Scientist: How does an antibody grip a surface where small hydrophobic patches lie among charged side chains? It has to cover the greasy parts without burying a charge that has no partner. The target is the fetuin-A-type cystatin domain of antihemorrhagic factor cHLP-A, from Gloydius brevicauda.

Its sequence is: RNCPKCPILLPPNDPHVVDSVEYVLNKHNEKLSGHVYEVLEISRGQHKYEPEAFYVEFAIVEVNCTAQEARDGHHQCHPYTAGEDHIAFCRATVFRSHASLEKPKDENFESDCV

The starting antibody Fv is: VH: EVQLVESGGGLVQPGGSLRLSCAASGFNFKDKYMNWVRQAPGKGLEWVGQILPFYLGGTTHYAESVKGRFTISRDDSKNSLYLQMNSLKTEDTAVYYCARLLGYSPEQKDYWGQGTTVTVSS VL: DIVMTQTPLSLSVTPGQPASISCKSSQSFDGSYLSLYLNWVLQKPGQSPQRLIYEGSNRDSGVPDRFSGSGSGTDFTLKISRVEAEDVGVYYCMQSLGGITFGQGTKLEIK

The predicted pose of the binder on its target:
Amino acid sequence: RNCPKCPILLPPNDPHVVDSVEYVLNKHNEKLSGHVYEVLEISRGQHKYEPEAFYVEFAIVEVNCTAQEARDGHHQCHPYTAGEDHIAFCRATVFRSHASLEKPKDENFESDCV
Amino acid sequence: EVQLVESGGGLVQPGGSLRLSCAASGFNFKDKYMNWVRQAPGKGLEWVGQILPFYLGGTTHYAESVKGRFTISRDDSKNSLYLQMNSLKTEDTAVYYCARLLGYSPEQKDYWGQGTTVTVSS
Amino acid sequence: DIVMTQTPLSLSVTPGQPASISCKSSQSFDGSYLSLYLNWVLQKPGQSPQRLIYEGSNRDSGVPDRFSGSGSGTDFTLKISRVEAEDVGVYYCMQSLGGITFGQGTKLEIK
Repeated sequence: RNCPKCPILLPPNDPHVVDSVEYVLNKHNEKLSGHVYEVLEISRGQHKYEPEAFYVEFAIVEVNCTAQEARDGHHQCHPYTAGEDHIAFCRATVFRSHASLEKPKDENFESDCV
Repeated sequence: EVQLVESGGGLVQPGGSLRLSCAASGFNFKDKYMNWVRQAPGKGLEWVGQILPFYLGGTTHYAESVKGRFTISRDDSKNSLYLQMNSLKTEDTAVYYCARLLGYSPEQKDYWGQGTTVTVSS
Repeated sequence: DIVMTQTPLSLSVTPGQPASISCKSSQSFDGSYLSLYLNWVLQKPGQSPQRLIYEGSNRDSGVPDRFSGSGSGTDFTLKISRVEAEDVGVYYCMQSLGGITFGQGTKLEIK
């Protein structure tokens, strides 16, 4: 409480947390050649000060669509509803820099999904 | 490319009703907070309300000035946002914007539609 | 509701000179992270609003570096180091911590 530079716990529905999760997930999906994933649940969000960043923990679930099929809009895309094989758990840190808005996007985060 | 296109504005009498629509494209609409913001003639911006993504409960929040009279809804299958306005008052006269706010990366900026005009007068 | 109070409400500035706009929140937050939820928005004449600054001090993509945001606690400032003709319009601070609220707006004009 009396630690002004300590990480701040944020609710899972905080807009910064949500945006950070979606940013990481979009980058994760860009690397896939098969089915893509969508957010199943956000379990943790934090703001960190040194370096300034958002830390997030979230679960993702495989959807029965490729990226192209999801973009086409006519394909019925449904998340798989059973089986641990379709769920991954991700941790990520999405960095912020108040000194520059042109910071390279591809170097803006670290993530690990298992 | 991200686009937000509002429609449904028009002239309506006090006490009347009107429904605004916003067609969204160029982003994953179902996972975004969506907002309505209005601007009365010659006045500043005023937030009307928001609706959360379904996976976060799909709940709505409203400014006090419209609570109980306005209802925000979404149809993710049509990438569409709606504002149902009931019991309209002259002070509801404004340009109404559909907005995707609180994007925090260079790829996910805030976006505003061009607005649709609602005029409430006798 | 969190009230955001802007001063001044109107600025008339000679081109090339600096401008400064203040925004004050009605709520005092211990441990004061309101800056995470503090944005600056510009509405140019005849246009839809556009974001300039997010999270208190981060410039949006394509925003010139003559714009800077700063502040903490309840007091925030937008500065333009050298005003140009294209900067005319109405500037709003915006908070997103509890709902969304805008300041009254500051109209910037060129002398």

Colleague: Every structure and outcome here comes from computation, with nothing measured. Binder residues carry HC or LC, for heavy or light chain, and all others are the target's. Numbering runs sequentially along each chain, without an antibody scheme. Each design is built from, and compared with, the best so far, the incumbent.

Scientist: What happens with HC Leu52 to Tyr, HC Tyr55 to Phe and HC Gly58 to Ser, all in CDR-H2?

Colleague: HC Leu52 rests against target Asn13, HC Tyr55 covers Val39 and Ile42, and HC Gly58 has no lasting contact. The design scores above the start and becomes the incumbent. HC Phe55 adds Val18 to its neighbours, HC Tyr52 grazes Asn13, and HC Ser58 finds no steady partner. Elsewhere, HC Ser105 and HC Gln108 engage Asp19. Fuller hydrophobic coverage may help, but no single swap can take the credit.

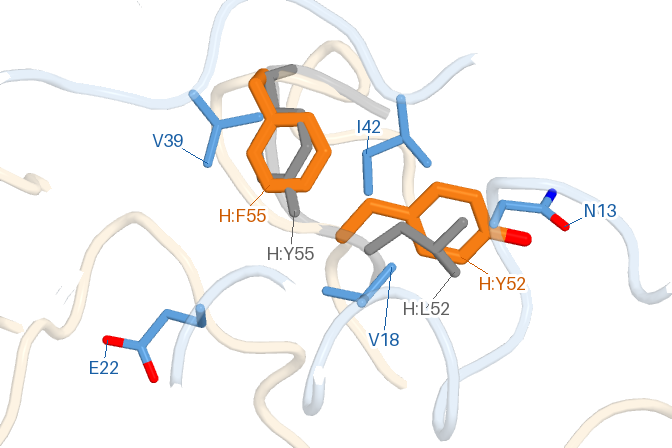
HC Tyr55 to Phe and HC Leu52 to Tyr, with old side chains gray, new ones orange, and target Asn13, Val18, Val39 and Ile42 blue. Dashes in these pictures mark polar contacts in a single prediction; only those that persist from model to model count as bonds in the text.

Scientist: What about HC Lys30 to Asn, HC Glu107 to Asn and LC Asn58 to Gln?

Colleague: HC Lys30 in CDR-H1 forms a salt bridge with target Glu38, as HC Glu107 in CDR-H3 does with Lys27. LC Asn58 in CDR-L2 brushes Arg96. This scores below the incumbent. The pose shifts: HC Asn30 disengages, HC Asn107 hydrogen-bonds to Asp106, and LC Gln58 lies against Arg96 and Leu101. The new contacts probably fail to repay the lost charge pairs.

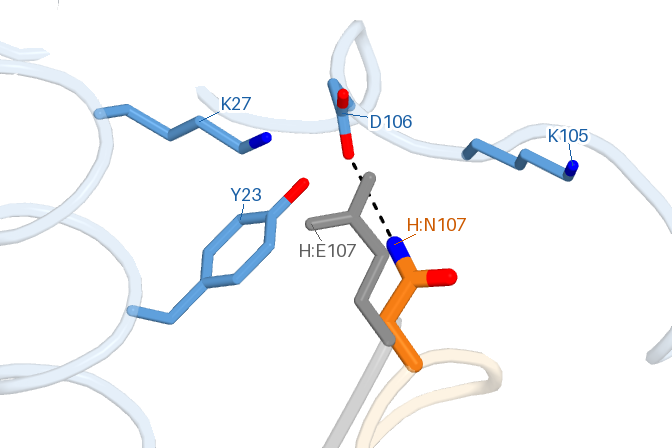
HC Glu107 to Asn, with target Tyr23, Lys27, Lys105 and Asp106.

Scientist: And LC Tyr37 to Lys, in CDR-L1?

Colleague: The tyrosine hydrogen-bonds to target Asp14 and lies against both it and His16. With lysine, the design scores far below the incumbent. No reliable pose emerges. Lysine might seem a natural partner for aspartate, but this spot likely needs a flat ring holding a hydroxyl in place.

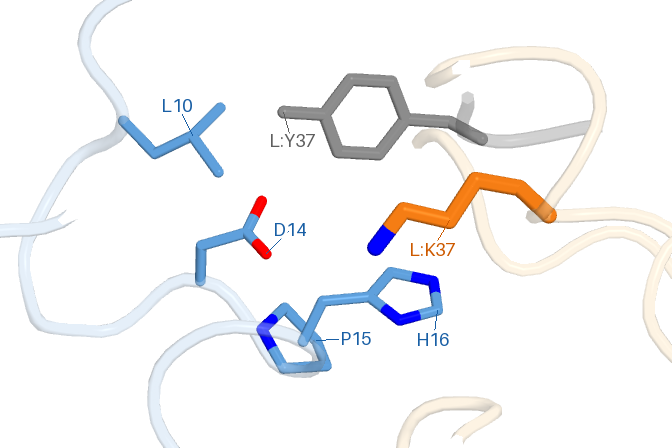
LC Tyr37 to Lys, with target Asp14, Pro15 and His16.

Scientist: Suppose we combine HC Phe55 to Trp, HC Tyr104 to Ser and LC Asn58 to Glu.

Colleague: HC Phe55 covers target Val18, Val39 and Ile42, and LC Asn58 skims Arg96. HC Tyr104, in CDR-H3, meets His16 and makes a backbone hydrogen bond to Asp19. The combination probably scores below the incumbent, which stays. The antibody sits differently, with HC Trp55 on His16 and Phe54, HC Ser104 by Ala99 and Ser100, and LC Glu58 paired with Lys105. Enlarging one ring while removing another may spoil the original fit.

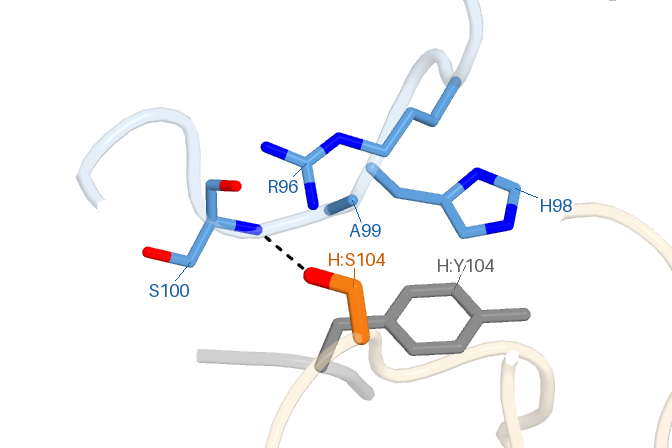
HC Tyr104 to Ser, with the old binder overlaid on the new pose and target Ala99 and Ser100 shown.

Scientist: How do HC Lys32 to Asp and HC Gln108 to Gly fare?

Colleague: HC Lys32 pairs with target Asp19 and touches Glu22. HC Gln108 hydrogen-bonds to the Asp19 backbone and leans on Tyr23. Together the swaps score far below the incumbent, leaving the pose uncertain. Aspartate facing this acidic helix could be repelled, and glycine could loosen CDR-H3, but their effects can't be separated.

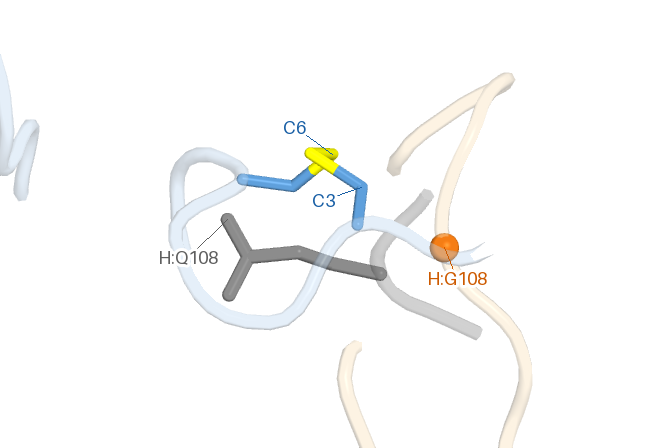
HC Gln108 to Gly, with the old binder overlaid on the new pose and target Cys3 and Cys6 shown.

Scientist: What does HC Asn28 to Thr do?

Colleague: This CDR-H1 asparagine only grazes target Glu22 and Asn26. The design scores far below the incumbent, and the antibody can't be placed reliably. Such light contacts don't explain so large a drop.

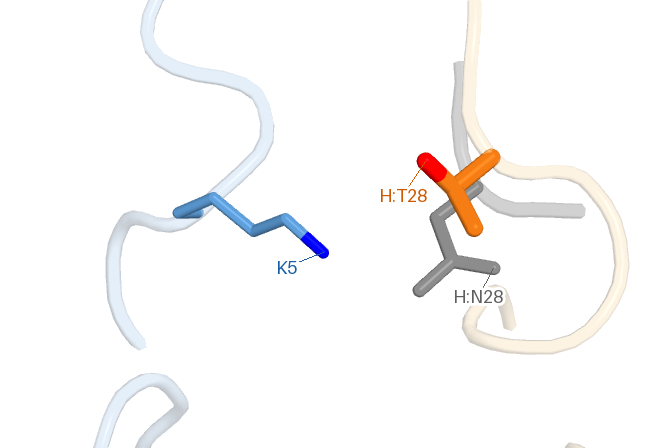
HC Asn28 to Thr, with the old binder overlaid on the new pose and target Lys5 shown.

Scientist: And HC Asp31 to Thr, in the same loop?

Colleague: The aspartate sits close to target Glu22, negative beside negative. Threonine scores above the incumbent and is carried forward. It hydrogen-bonds to Glu22, so the likely gain is a repulsion turned into an attraction. That apparently outweighs losses elsewhere, including the salt bridge from HC Lys32 to Asp19 and the contact of HC Phe55 with Ile42.

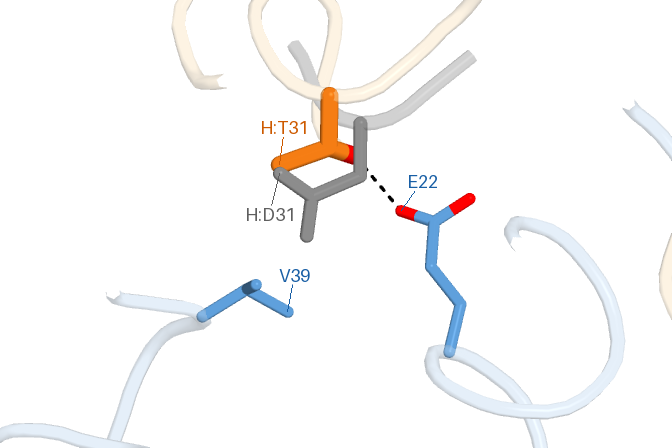
HC Asp31 to Thr, with target Glu22 and Val39.

Scientist: What about taking HC Phe55 to Tyr, its starting residue?

Colleague: The phenylalanine now covers target Val18 and Val39. The design scores about level with the incumbent, so phenylalanine stays. Tyrosine keeps both valines and hydrogen-bonds to Glu22, but HC Thr31 loses its hydrogen bond to that glutamate and HC Lys32 its salt bridge. Glu22 seems merely to change partners.

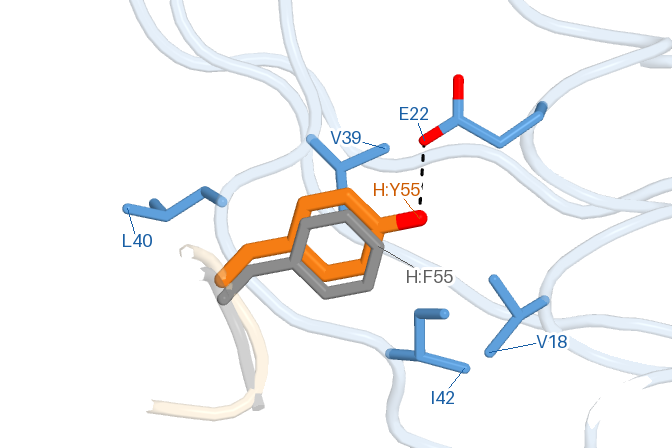
HC Phe55 to Tyr, with target Val18, Glu22 and Val39.

Scientist: What comes of HC Lys32 to Tyr, HC Phe54 to Lys and LC Glu55 to Tyr?

Colleague: HC Lys32 pairs with target Glu22, and HC Phe54 brushes Glu38 and Val39. LC Glu55, in CDR-L2, touches His16 and pairs with Arg96, though it lies near Glu52. The result scores far below the incumbent, without a dependable pose. Removing salt bridges from both chains is a plausible cause.

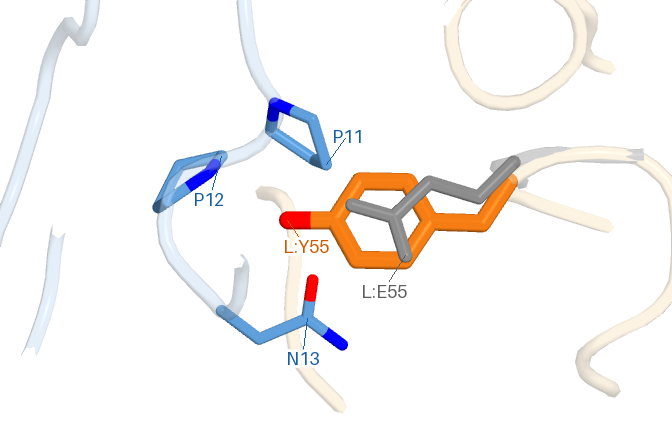
LC Glu55 to Tyr, with the old binder overlaid on the new pose and target Pro11, Pro12 and Asn13 shown.

Scientist: And HC Lys30 to Tyr with HC Leu102 to Lys?

Colleague: HC Lys30 pairs with target Glu38, while HC Leu102 in CDR-H3 rests on Pro15. This design scores far below the incumbent. Its placement is unclear, but it may suffer both from losing a charge pair and from pressing a charge against proline's nonpolar ring.

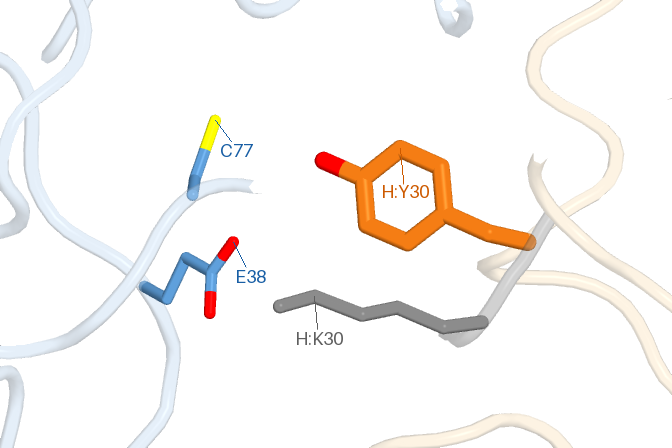
HC Lys30 to Tyr, with target Glu38 and Cys77.

Scientist: How about HC Gln108 to Glu?

Colleague: The glutamine lies against target Asp19. The two versions score about the same, and the incumbent stays. Glutamate puts like charges together, and the backbone hydrogen bonds from HC Tyr104 and HC Ser105 to Asp19 disappear. Gains elsewhere may compensate, as HC Phe55 regains Ile42 and HC Glu107 reaches Lys105.

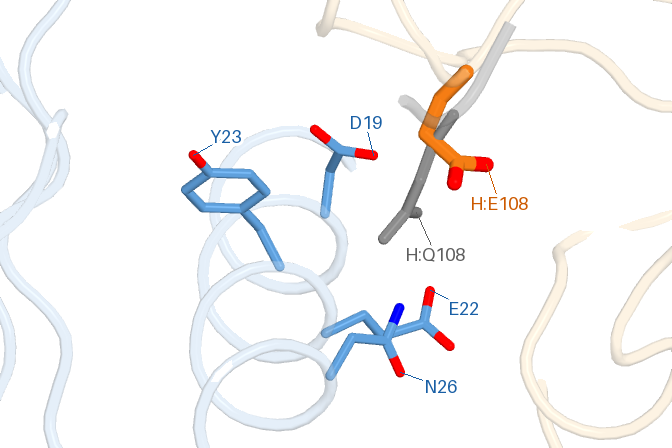
HC Gln108 to Glu, with target Asp19, Glu22 and Tyr23.

Scientist: What happens with HC Glu107 to Trp, next door?

Colleague: The glutamate forms the salt bridge with target Lys27. Tryptophan scores below the incumbent. It spreads over Asp19, Tyr23, Val94 and Lys105 and makes hydrogen bonds of its own, yet HC Leu102 leaves Pro15, and HC Tyr104 and HC Ser105 lose their backbone bonds to Asp19. The big ring appears to displace its neighbours as well as sacrificing the salt bridge.

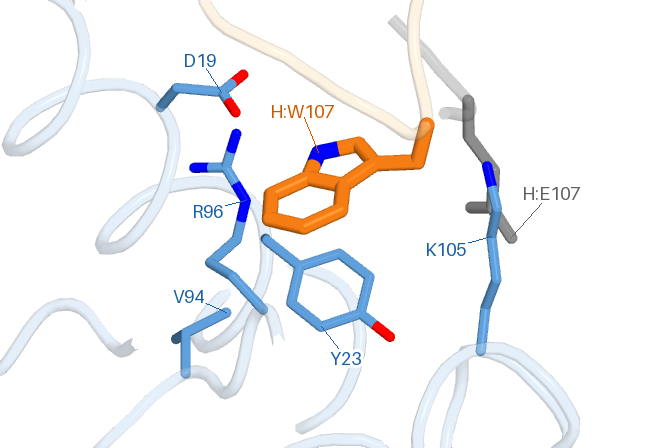
HC Glu107 to Trp, with the old binder overlaid on the new pose and target Asp19, Tyr23, Val94 and Lys105 shown.

Scientist: And HC Ser105 to Met with LC Tyr33 to Leu?

Colleague: HC Ser105 touches target Tyr23 and bonds through its backbone to Asp19. LC Tyr33, in CDR-L1, rests on Ile8. The pair scores above the incumbent and replaces it. HC Met105 keeps the backbone bond while lying across Asp19, Tyr23 and Val94, and LC Leu33 only skims Ile8 and Leu10. Flexible methionine plausibly fills hydrophobic space without disturbing the loop, though neither swap is tested alone.

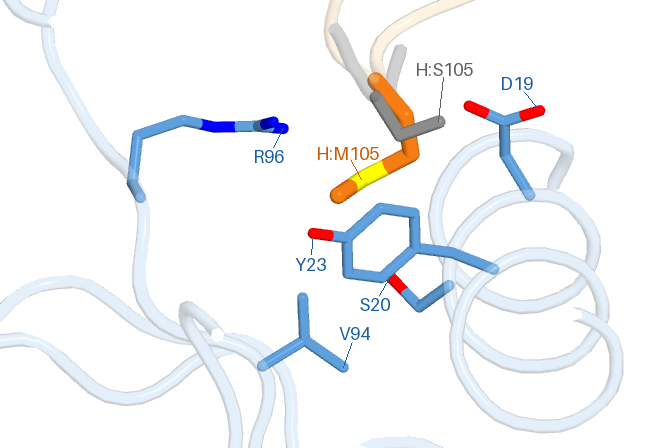
HC Ser105 to Met, with target Asp19, Tyr23 and Val94.

Scientist: What about HC Phe54 to Asn, HC Leu56 to Met and HC Leu102 to Phe?

Colleague: HC Phe54 lightly touches target Glu38 and Val39, HC Leu56 meets Asn13, and HC Leu102 covers Pro15. These swaps score below the incumbent. HC Asn54 has no lasting partner, HC Met56 adds Val18, and HC Phe102 stays on Pro15. However, LC Tyr37 loses its packing against Asp14, and LC Glu55 its hydrogen bond to His16, so the cost may fall on the light chain's fit.

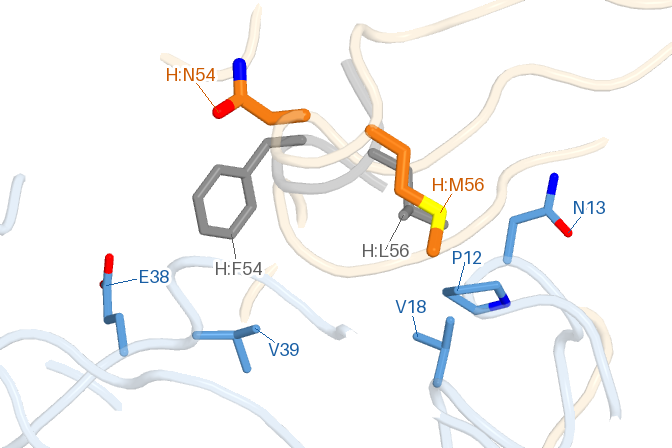
HC Leu56 to Met and HC Phe54 to Asn, with target Asn13, Val18, Glu38 and Val39.

Scientist: How do HC Tyr52 to His and LC Tyr37 to Arg fare?

Colleague: HC Tyr52 rests on target Asn13, and LC Tyr37 hydrogen-bonds to Asp14 while touching His16. The design scores far below the incumbent and has no trustworthy pose. The histidine may contribute, but the result echoes lysine at LC position 37, suggesting that a long cation can't stand in for that ring.

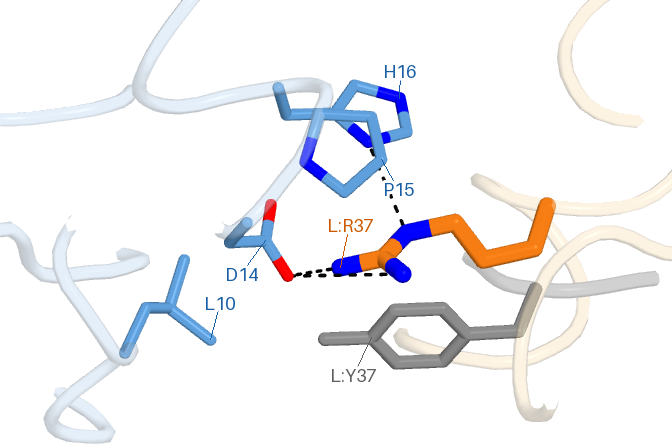
LC Tyr37 to Arg, with target Asp14, Pro15 and His16.

Scientist: Which design is best overall?

Colleague: The one carrying HC Thr31, HC Tyr52, HC Phe55, HC Ser58, HC Met105 and LC Leu33. It scores far above the start, and its interface is predicted with confidence.

Its sequence is: VH: EVQLVESGGGLVQPGGSLRLSCAASGFNFKTKYMNWVRQAPGKGLEWVGQIYPFFLGSTTHYAESVKGRFTISRDDSKNSLYLQMNSLKTEDTAVYYCARLLGYMPEQKDYWGQGTTVTVSS VL: DIVMTQTPLSLSVTPGQPASISCKSSQSFDGSLLSLYLNWVLQKPGQSPQRLIYEGSNRDSGVPDRFSGSGSGTDFTLKISRVEAEDVGVYYCMQSLGGITFGQGTKLEIK

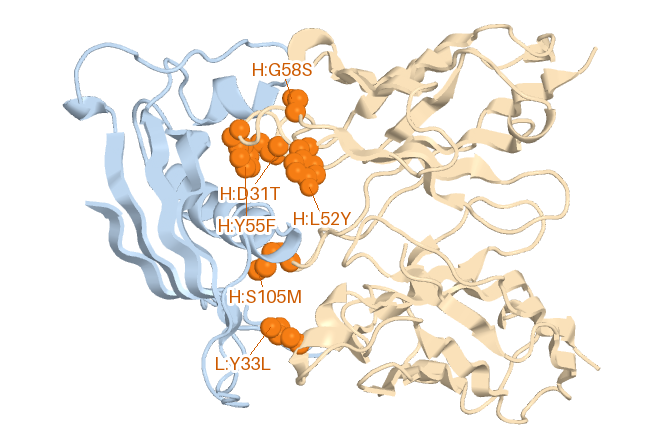
The whole final complex, with the target pale blue, the binder pale orange and side chains that differ from the start as orange spheres.

Scientist: So what does this target want from a binder?

Colleague: The predictions favor rings and nonpolar side chains around target Asn13 through Val18: HC Tyr33 and HC Leu102 on Pro15, HC Tyr104 on Pro15 and His16, and especially LC Tyr37 on Asp14 and His16. HC position 55 takes phenylalanine or tyrosine over Val18 and Val39, and methionine at HC position 105 appears to suit Tyr23 and Val94.

Around that core, they favor matched polar partners: HC Lys30 for Glu38, HC Thr31 and HC Lys32 for Glu22, and LC Glu55 for Arg96. They argue against an acid at HC position 31, a cation at LC position 37, and bulk that gains contacts at its neighbours' expense. They also favor keeping HC Glu107 and HC Asn28, although neither is a prominent contact in the final model.